The target is a bacterial serine hydrolase family protein: MYLTRRIFLIHGWGGSPKNDWFPWAKEELSKSGFDVIVPEMPETNHPKIGLWTNKLKMVVGKPKRDDIFVGHSVGCQAILRYLETISDNVDKVVLIAPWWYLTLDKNEEQSDADPWLKADVDFDKVKSKANKFIAVFSDDDLYVPLQENGEFFKEKINPEILVENKMGHFTESDGVNKIPFLTKLVKQSFN

The starting antibody Fv, numbered sequentially along its heavy (H:) and light (L:) chains: VH: EVQLVQSGAEVKKPGESLRISCKGSGYTSTKYYFEWVRQMPGKGLEWMGDIKALNSYTTYSPSFQGHVTISADKSISTAYLQWSSLKASDTAMYYCARADIGEVNQAEYWGQGTLVTVSS VL: DIVMTQTPLSLPVTPGEPASISCKSSQSKNGIPVTFNHLTWYLQKPGQSPQLLIYWVDDRYSGVPDRFSGSGSGTDFTLKISRVEAEDVGVYYCQNSQLRPLTFGQGTKLEIK

Computed backbone of the complex, before any changes:
Amino acid sequence: MYLTRRIFLIHGWGGSPKNDWFPWAKEELSKSGFDVIVPEMPETNHPKIGLWTNKLKMVVGKPKRDDIFVGHSVGCQAILRYLETISDNVDKVVLIAPWWYLTLDKNEEQSDADPWLKADVDFDKVKSKANKFIAVFSDDDLYVPLQENGEFFKEKINPEILVENKMGHFTESDGVNKIPFLTKLVKQSFN
Amino acid sequence: EVQLVQSGAEVKKPGESLRISCKGSGYTSTKYYFEWVRQMPGKGLEWMGDIKALNSYTTYSPSFQGHVTISADKSISTAYLQWSSLKASDTAMYYCARADIGEVNQAEYWGQGTLVTVSS
Amino acid sequence: DIVMTQTPLSLPVTPGEPASISCKSSQSKNGIPVTFNHLTWYLQKPGQSPQLLIYWVDDRYSGVPDRFSGSGSGTDFTLKISRVEAEDVGVYYCQNSQLRPLTFGQGTKLEIK
Repeated sequence: MYLTRRIFLIHGWGGSPKNDWFPWAKEELSKSGFDVIVPEMPETNHPKIGLWTNKLKMVVGKPKRDDIFVGHSVGCQAILRYLETISDNVDKVVLIAPWWYLTLDKNEEQSDADPWLKADVDFDKVKSKANKFIAVFSDDDLYVPLQENGEFFKEKINPEILVENKMGHFTESDGVNKIPFLTKLVKQSFN
Repeated sequence: EVQLVQSGAEVKKPGESLRISCKGSGYTSTKYYFEWVRQMPGKGLEWMGDIKALNSYTTYSPSFQGHVTISADKSISTAYLQWSSLKASDTAMYYCARADIGEVNQAEYWGQGTLVTVSS
Repeated sequence: DIVMTQTPLSLPVTPGEPASISCKSSQSKNGIPVTFNHLTWYLQKPGQSPQLLIYWVDDRYSGVPDRFSGSGSGTDFTLKISRVEAEDVGVYYCQNSQLRPLTFGQGTKLEIK
């Protein structure tokens, strides 16, 4: 029996499987032979840790050693917090614009973000749950400061850190409908 | 076909102001950025800075910060490089280049260059 | 600032023979430990604007002959020409295309002996 490797694409705040680069990524990675799963996350305008973590548990079912996860923004945190809860290991985690520090300009957005910024994660446990972590930032992301977040993730999970030029927060409104390097990251061997 | 056409050669004196331009054609997307690159006579390439067309987010090399201004007018697909006060050391060829976001995302298209000569 | 160091600076080659150009990046002194994977190669032929050859370390740009290849990781990168032709004459530049400022190497002038 041939088993196709799964890729879970987890969208960000206010997102959906139908916007940004997710339709492109689903198509391109499916062409490469992956089973690409893009769940619609609950209450995307007011994301909650518990709801997003539980959604991931439901969608993933039993984690597989060759599973791949790709997150965007708050979706990155959802993946990391999900990994804290599992006993099995997965293969690769790609974090697009991950954050533990945010620059926000509205009080309502801050109150939605505060639980994600303040709730602890056992990063030693998370680090043990995947063979490879990759964090991708953009040099002009106005929400996710590169220096602070890069230093944070280096210390906590020591991912491979990549920096892209002029991709903003990796959203459609920043001009991003495709992430061609993502295909390369997902396929590349490690070890 | 994407083309970048730069404004013509300039002969100036120290202390004068100057603005040179780079006009793109054959492309309708706002998903790109312009770069400016200096090449002094007989020397290599020097990255000066860039500007994202969509929102005018601009980055400068520290060597050029405060000496030049990079701007763009996306309605006419044009980038500008401007000096408020030229120096003799600004004598160089200036290239513009364009990178398409979410594609190669590197300086894919290059203008023909604008020679700027600054002498007393 | 990341300094890009090319060797050799002058590269005379007999037509039909291979050529190799090294590009080494310094490490950022104030930065997070970024995996350096946006390394770009350009060719500037005599009297012409630069043209893109290789991006993302090893991806050949459209229309570039397959005798050109890029490789490398960490801080050490290489451009190879498997069989040099007369049209390959010019100055080759590597560029840090990832971390501001996006600095170029000094250039390698390739000439036919």

All structures and binding effects described here are computed, not measured.

## Variant 1

In the starting design, our first reference, L:Asn37 grazes the target's Leu162 (target residues carry no prefix), while L:His38 packs against and hydrogen-bonds to Glu164. What do L:Asn37Leu and L:His38Asn do?

The pair is predicted to strengthen binding and becomes the reference. L:Leu37 settles against Leu162, Phe181 and Leu185, and the smaller L:Asn38 keeps the bond to Glu164. Covering that hydrophobic patch probably helps, although neither mutation is tested alone.

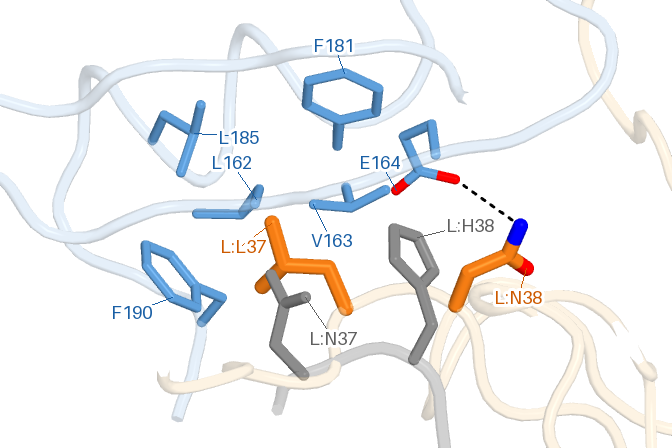
L:Asn37Leu and L:His38Asn near Leu162, Glu164, Phe181 and Leu185, with old side chains gray, new ones orange and target residues blue. Only one of the repeated predictions is pictured each time, with dashes for its possible hydrogen bonds; a bond that most other predictions lack is treated as absent in the text.

## Variant 2

H:Gly102 lies lightly against Gly175, Lys178 and Pro180, and the backbone of L:Ser97 hydrogen-bonds to Asn165. How does the design respond to H:Gly102Tyr with L:Ser97Gln?

This combination is predicted to weaken binding greatly, so the reference stands. The tyrosine reaches Asn177 and Lys178, and the glutamine retains the backbone bond. However, H:Lys52 loses a salt bridge to Asp174 and H:Ile101 leaves Gly175, suggesting that the large ring may displace its neighbors.

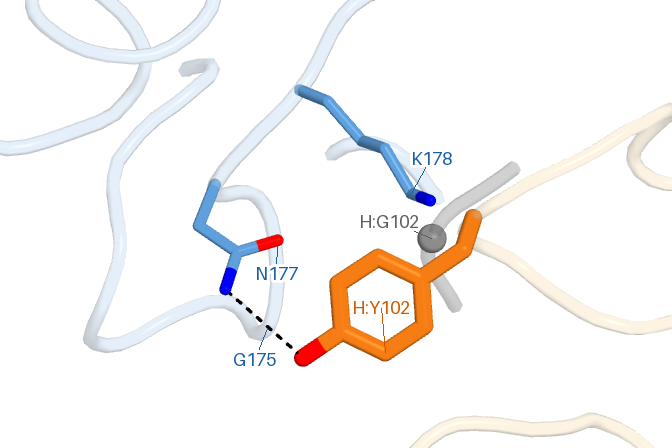
H:Gly102Tyr beside Gly175, Asn177 and Lys178.

## Variant 3

H:Glu35 forms a salt bridge with Lys166, and H:Glu103 forms one with Lys178. What follows from H:Glu35Tyr and H:Glu103Leu?

Binding is predicted to weaken sharply, and both mutations are dropped. The complex cannot be modelled reliably, leaving no new contacts to interpret. Removing acidic partners from both lysines at once is a plausible cause, as is the bulk of the tyrosine.

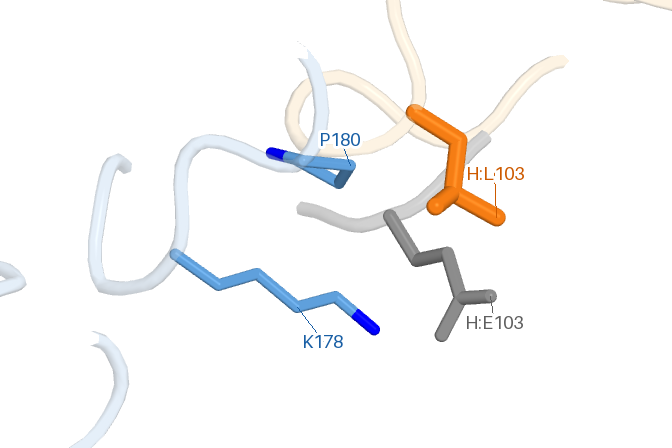
H:Glu103Leu with Lys178 and Pro180.

## Variant 4

H:Ser29 has no stable contact, H:Lys31 rests on Gly175, and H:Gly102 only skims the target. What is the effect of H:Ser29Phe, H:Lys31Asn and H:Gly102Asn?

Predicted binding is essentially unchanged, and the reference stays. H:Asn102 hydrogen-bonds to the backbone of Gly175, Asn177 and Lys178, a job well suited to an amide. Neither H:Phe29 nor H:Asn31 engages the target, and H:Lys52 loses Asp174, so gains and losses may cancel.

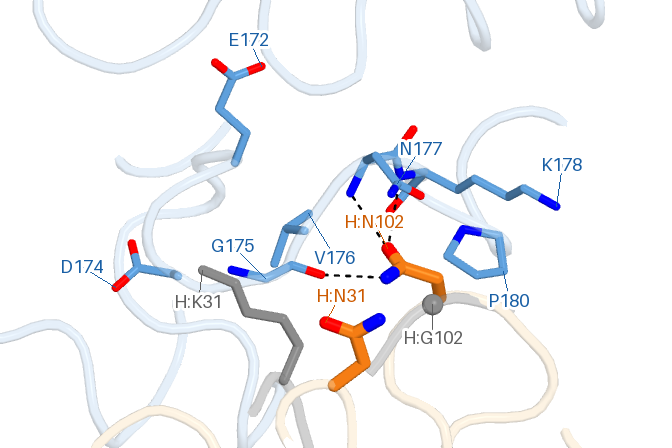
H:Gly102Asn and H:Lys31Asn along the target segment from Asp174 to Lys178.

## Variant 5

H:Asp50 brushes Lys166, H:Gly102 brushes the loop around Gly175, and L:Thr35 hydrogen-bonds to Glu160. Where do H:Asp50Thr, H:Gly102Ser and L:Thr35Val lead?

They are predicted to leave binding about the same and are not kept. Both heavy-chain replacements make only glancing contact. L:Val35 lacks the hydroxyl but packs on Glu160 and Ile161, pairing with the latter backbone to backbone, which may compensate.

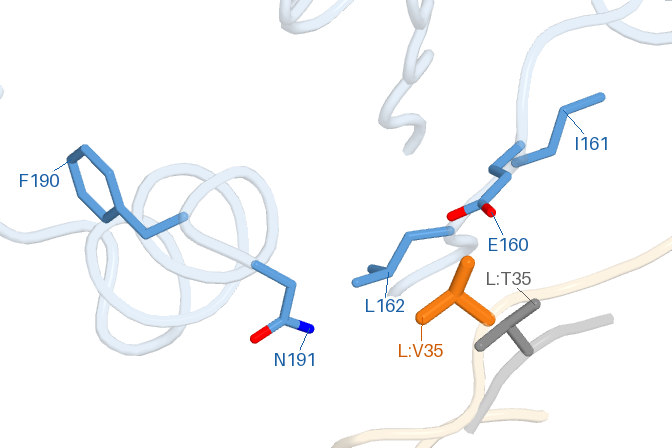
L:Thr35Val next to Glu160, Ile161 and Leu162.

## Variant 6

H:Gly102 makes little contact, and H:Glu103 pairs with Lys178. L:Arg100 forms a salt bridge with Asp139 and packs on Asn165, near the positive Lys166. What about H:Gly102Asn, H:Glu103Asp and L:Arg100Gly together?

This set is predicted to strengthen binding, giving a new reference. H:Asn102 again bonds to the backbone of Gly175, Asn177 and Lys178. H:Asp103 merely grazes Pro180, and L:Gly100 has no lasting contact. H:Lys52 trades Asp174 for Asp140 and engages Lys166, while H:Glu35 loses its bridge to that lysine.

The backbone bonds and reduced repulsion near Lys166 may together outweigh the lost salt bridges. Those bridges evidently can be given up, so their loss alone may not explain variant 3.

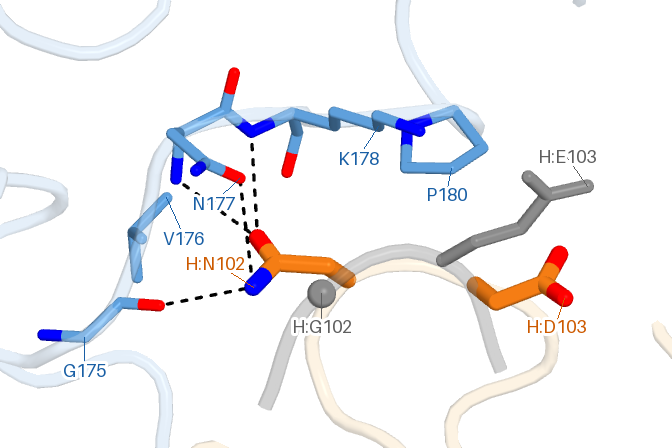
H:Gly102Asn and H:Glu103Asp with Gly175, Asn177, Lys178 and Pro180.

## Variant 7

L:Ile32 packs against Leu146, Gln147, Gly150 and Ile161, whereas L:Leu37 has no consistent contact in the current model. How do L:Ile32Tyr and L:Leu37Gly fare?

The variant is predicted to weaken binding severely and is set aside. L:Tyr32 retains Gly150 and Ile161 but loses Leu146 and Gln147, and L:Gly37 makes no stable contact. The hydroxyl may fit poorly against this helix, or glycine may loosen the binder's loop.

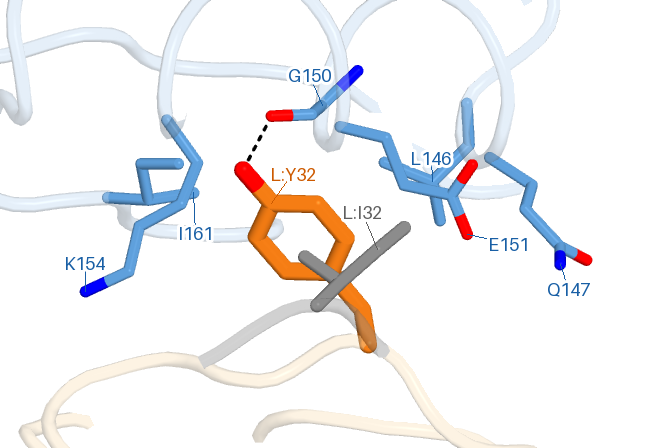
L:Ile32Tyr among Leu146, Gln147, Gly150 and Ile161.

## Variant 8

H:Asn102 bonds to the target backbone and packs on Lys178, and L:Leu99 lies on Val163. What happens with H:Asn102Phe and L:Leu99Asn?

Together they are predicted to weaken binding substantially, so neither is carried forward. H:Phe102 still touches Lys178, but its ring cannot replace the amide's hydrogen bonds. L:Asn99 stays on Val163, a polar group against a nonpolar one. As in variant 2, H:Ile101 leaves Gly175, hinting that aromatic rings fit badly at H:102.

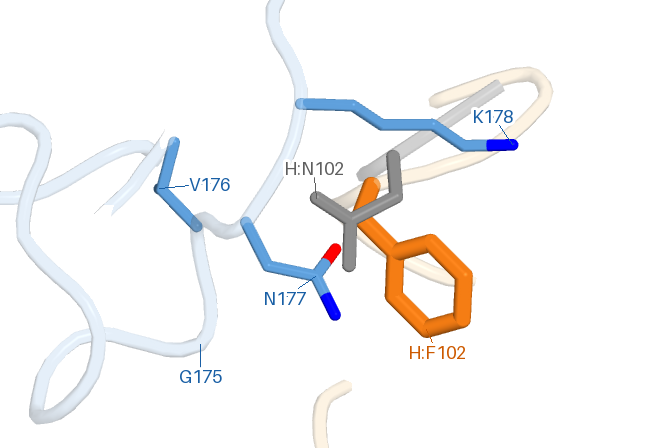
H:Asn102Phe beside Gly175, Val176, Asn177 and Lys178.

## Variant 9

The backbone of L:Asn30 hydrogen-bonds to Gln147, and L:Ile32 covers Leu146, Gln147, Gly150 and Ile161. What comes of L:Asn30Leu and L:Ile32Phe?

These mutations are predicted to strengthen binding, and the variant takes over as the reference. L:Leu30 preserves the backbone bond. L:Phe32 keeps the isoleucine's partners and extends to Glu151 and Lys154, while L:Leu37 regains Phe181 and H:Lys31 bonds to Asn177.

Gly150 has no side chain, which probably leaves room for a flat ring on the helix. Variant 7's trouble is therefore unlikely to be the ring itself.

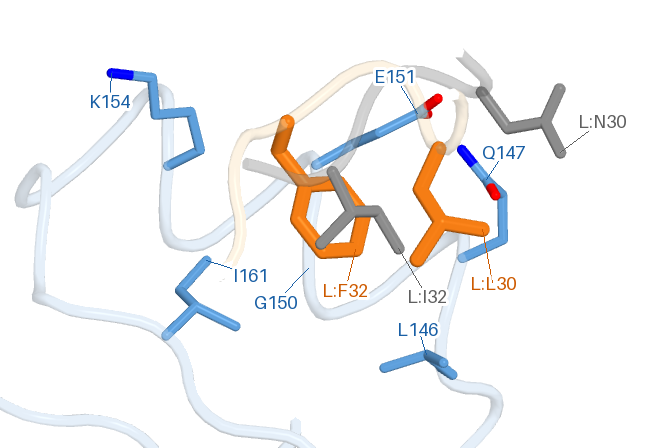
L:Ile32Phe and L:Asn30Leu by Ile161 and the helix from Leu146 to Lys154.

## Variant 10

H:Tyr33 hydrogen-bonds to Asn165 and packs on it and Lys166. H:Asn105 bonds to Glu164 and the Asn165 backbone, and L:Leu102 grazes Asn165. What do H:Tyr33Phe, H:Asn105Gly and L:Leu102Trp change?

The trio is predicted to weaken binding, leaving the reference in place. H:Phe33 keeps only Lys166, H:Gly105 loses contact, and the tryptophan adds no grip. H:Lys52 also lets go of Asp140. Stripping hydrogen-bonding groups from this polar region likely contributes.

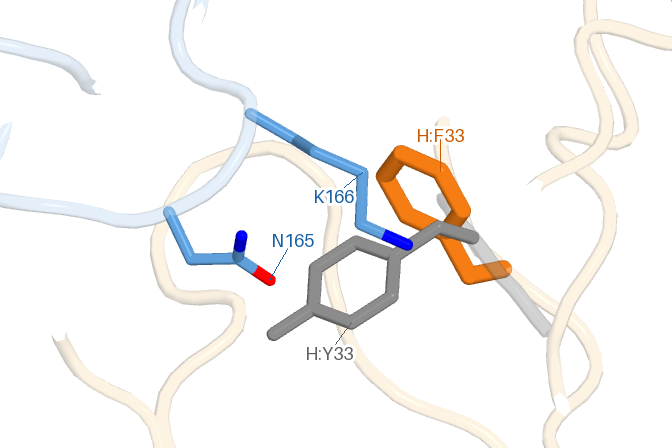
H:Tyr33Phe with Asn165 and Lys166.

## Variant 11

H:Phe34 has no regular contact with the target, while H:Tyr57 packs on Asp140 and Lys166. How do H:Phe34Ile and H:Tyr57Lys compare with the reference?

They are predicted to weaken binding and are discarded. Neither new residue holds on to the target, even though lysine could in principle pair with Asp140. Losing the ring's packing is a likely cost, though replacing H:Phe34 could also disturb the antibody's core.

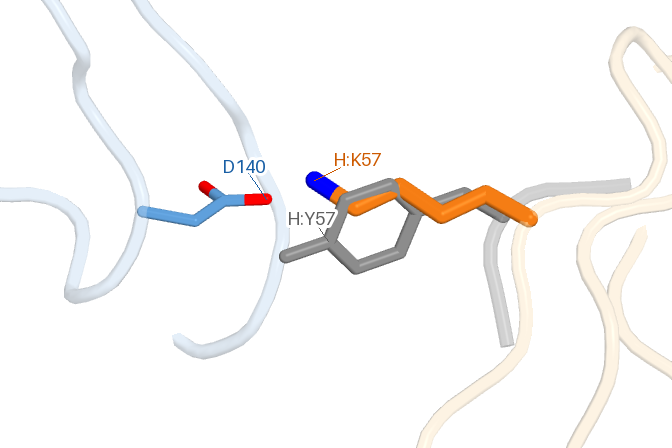
H:Tyr57Lys near Asp140, with the old binder superimposed on the new pose.

## Variant 12

L:Gly31 just touches Gln147, and L:Leu102 just touches Asn165. What results from L:Gly31Asp and L:Leu102Ile?

Binding is predicted to weaken markedly, and the reference is retained. L:Asp31 hydrogen-bonds to Gln147 but presses against the similarly charged Glu151. L:Ile102 still only skims Asn165, and H:Lys52 loses Asp140. Charge repulsion, or the loss of glycine's flexibility, may outweigh the new bond.

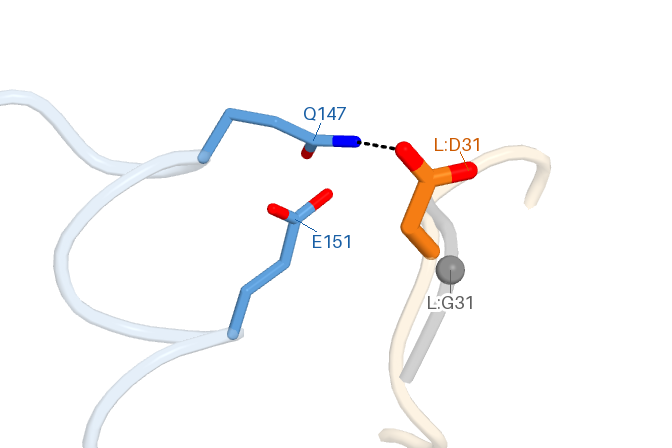
L:Gly31Asp facing Gln147 and Glu151.

## Variant 13

H:Tyr57 rests on Asp140 and Lys166, and L:Asn38 hydrogen-bonds to Glu164. What is the outcome of H:Tyr57Val with L:Asn38Gly?

This pairing is predicted to weaken binding and is not adopted. Both shortened residues lose their partners, and L:Gln98 exchanges its bond to the Val163 backbone for packing. Alongside variant 11, this suggests that the tyrosine's broad ring is useful, although the lost Glu164 bond may share the blame.

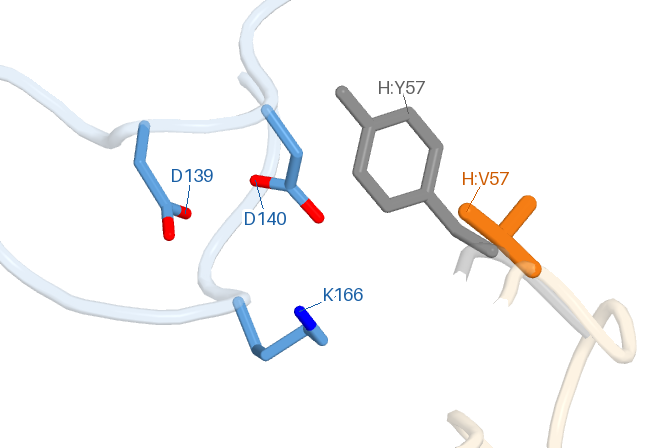
H:Tyr57Val with Asp139, Asp140 and Lys166.

## Variant 14

L:Leu30 bonds to Gln147 through its backbone, and L:Leu99 packs on Val163. What do L:Leu30Val and L:Leu99Val bring?

The two valines are predicted to weaken binding, so the reference holds. Each keeps its predecessor's contact, so the direct interactions do not explain the decline. Small loop shifts might, since L:Leu37 loses Phe181, L:Gln98 its bond to Val163, and H:Lys31 its bond to Asn177.

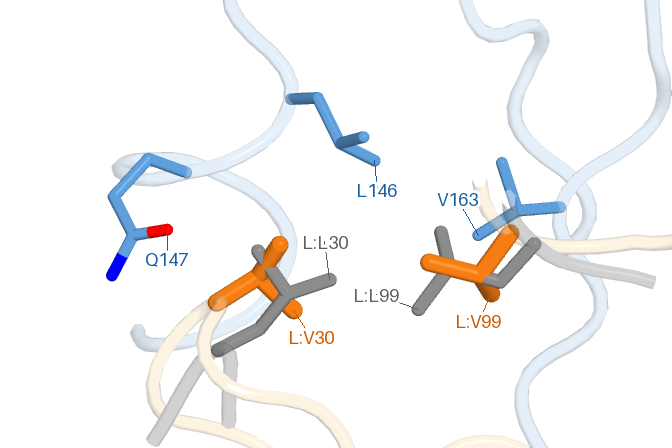
L:Leu30Val and L:Leu99Val with Leu146, Gln147 and Val163.

## What the predictions favor

Variant 9 is the best design overall and is predicted to strengthen binding greatly relative to the start, with a confidently modelled interface. It carries H:Gly102Asn, H:Glu103Asp, L:Asn30Leu, L:Ile32Phe, L:Asn37Leu, L:His38Asn and L:Arg100Gly.

Its sequence is: VH: EVQLVQSGAEVKKPGESLRISCKGSGYTSTKYYFEWVRQMPGKGLEWMGDIKALNSYTTYSPSFQGHVTISADKSISTAYLQWSSLKASDTAMYYCARADINDVNQAEYWGQGTLVTVSS VL: DIVMTQTPLSLPVTPGEPASISCKSSQSKLGFPVTFLNLTWYLQKPGQSPQLLIYWVDDRYSGVPDRFSGSGSGTDFTLKISRVEAEDVGVYYCQNSQLGPLTFGQGTKLEIK

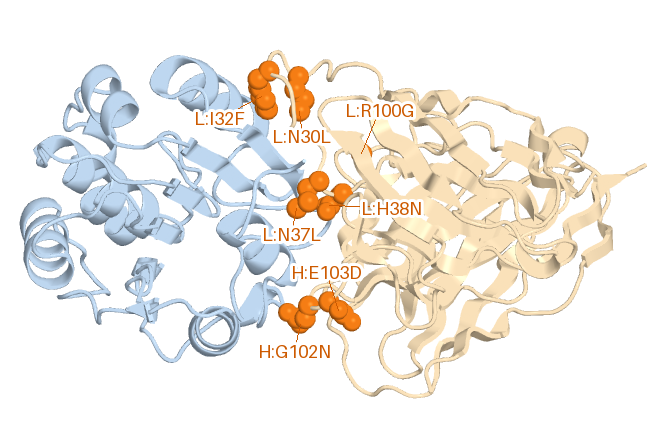
The final complex, with the target pale blue, the binder pale orange and side chains that differ from the start as orange spheres.

Because the mutations come in groups, preferences at single positions remain inferences. On the light chain, the predictions favor nonpolar packing: phenylalanine at L:32 over Gly150 and Ile161, leucine at L:37 on Leu162 and Phe181, and leucine at L:99 on Val163. L:Trp56 on Pro180 and Phe181, and L:Asp58 and L:Asp59 paired with Lys184, also support the modelled interface but are never varied.

At the target's polar sites, the predictions favor hydrogen-bonding side chains. Asparagine suits H:102, facing the backbone from Gly175 to Lys178, and L:38 and H:105, facing Glu164. Tyrosines at H:33 and H:57 cover Asn165, Lys166 and Asp140, with H:Lys52 bridging to Asp140.

The changes to avoid, on these predictions, are aromatic rings at H:102, an acid at L:31 beside Glu151, loss of the ring at H:57, and removal of the polar partners of Glu164 and Asn165.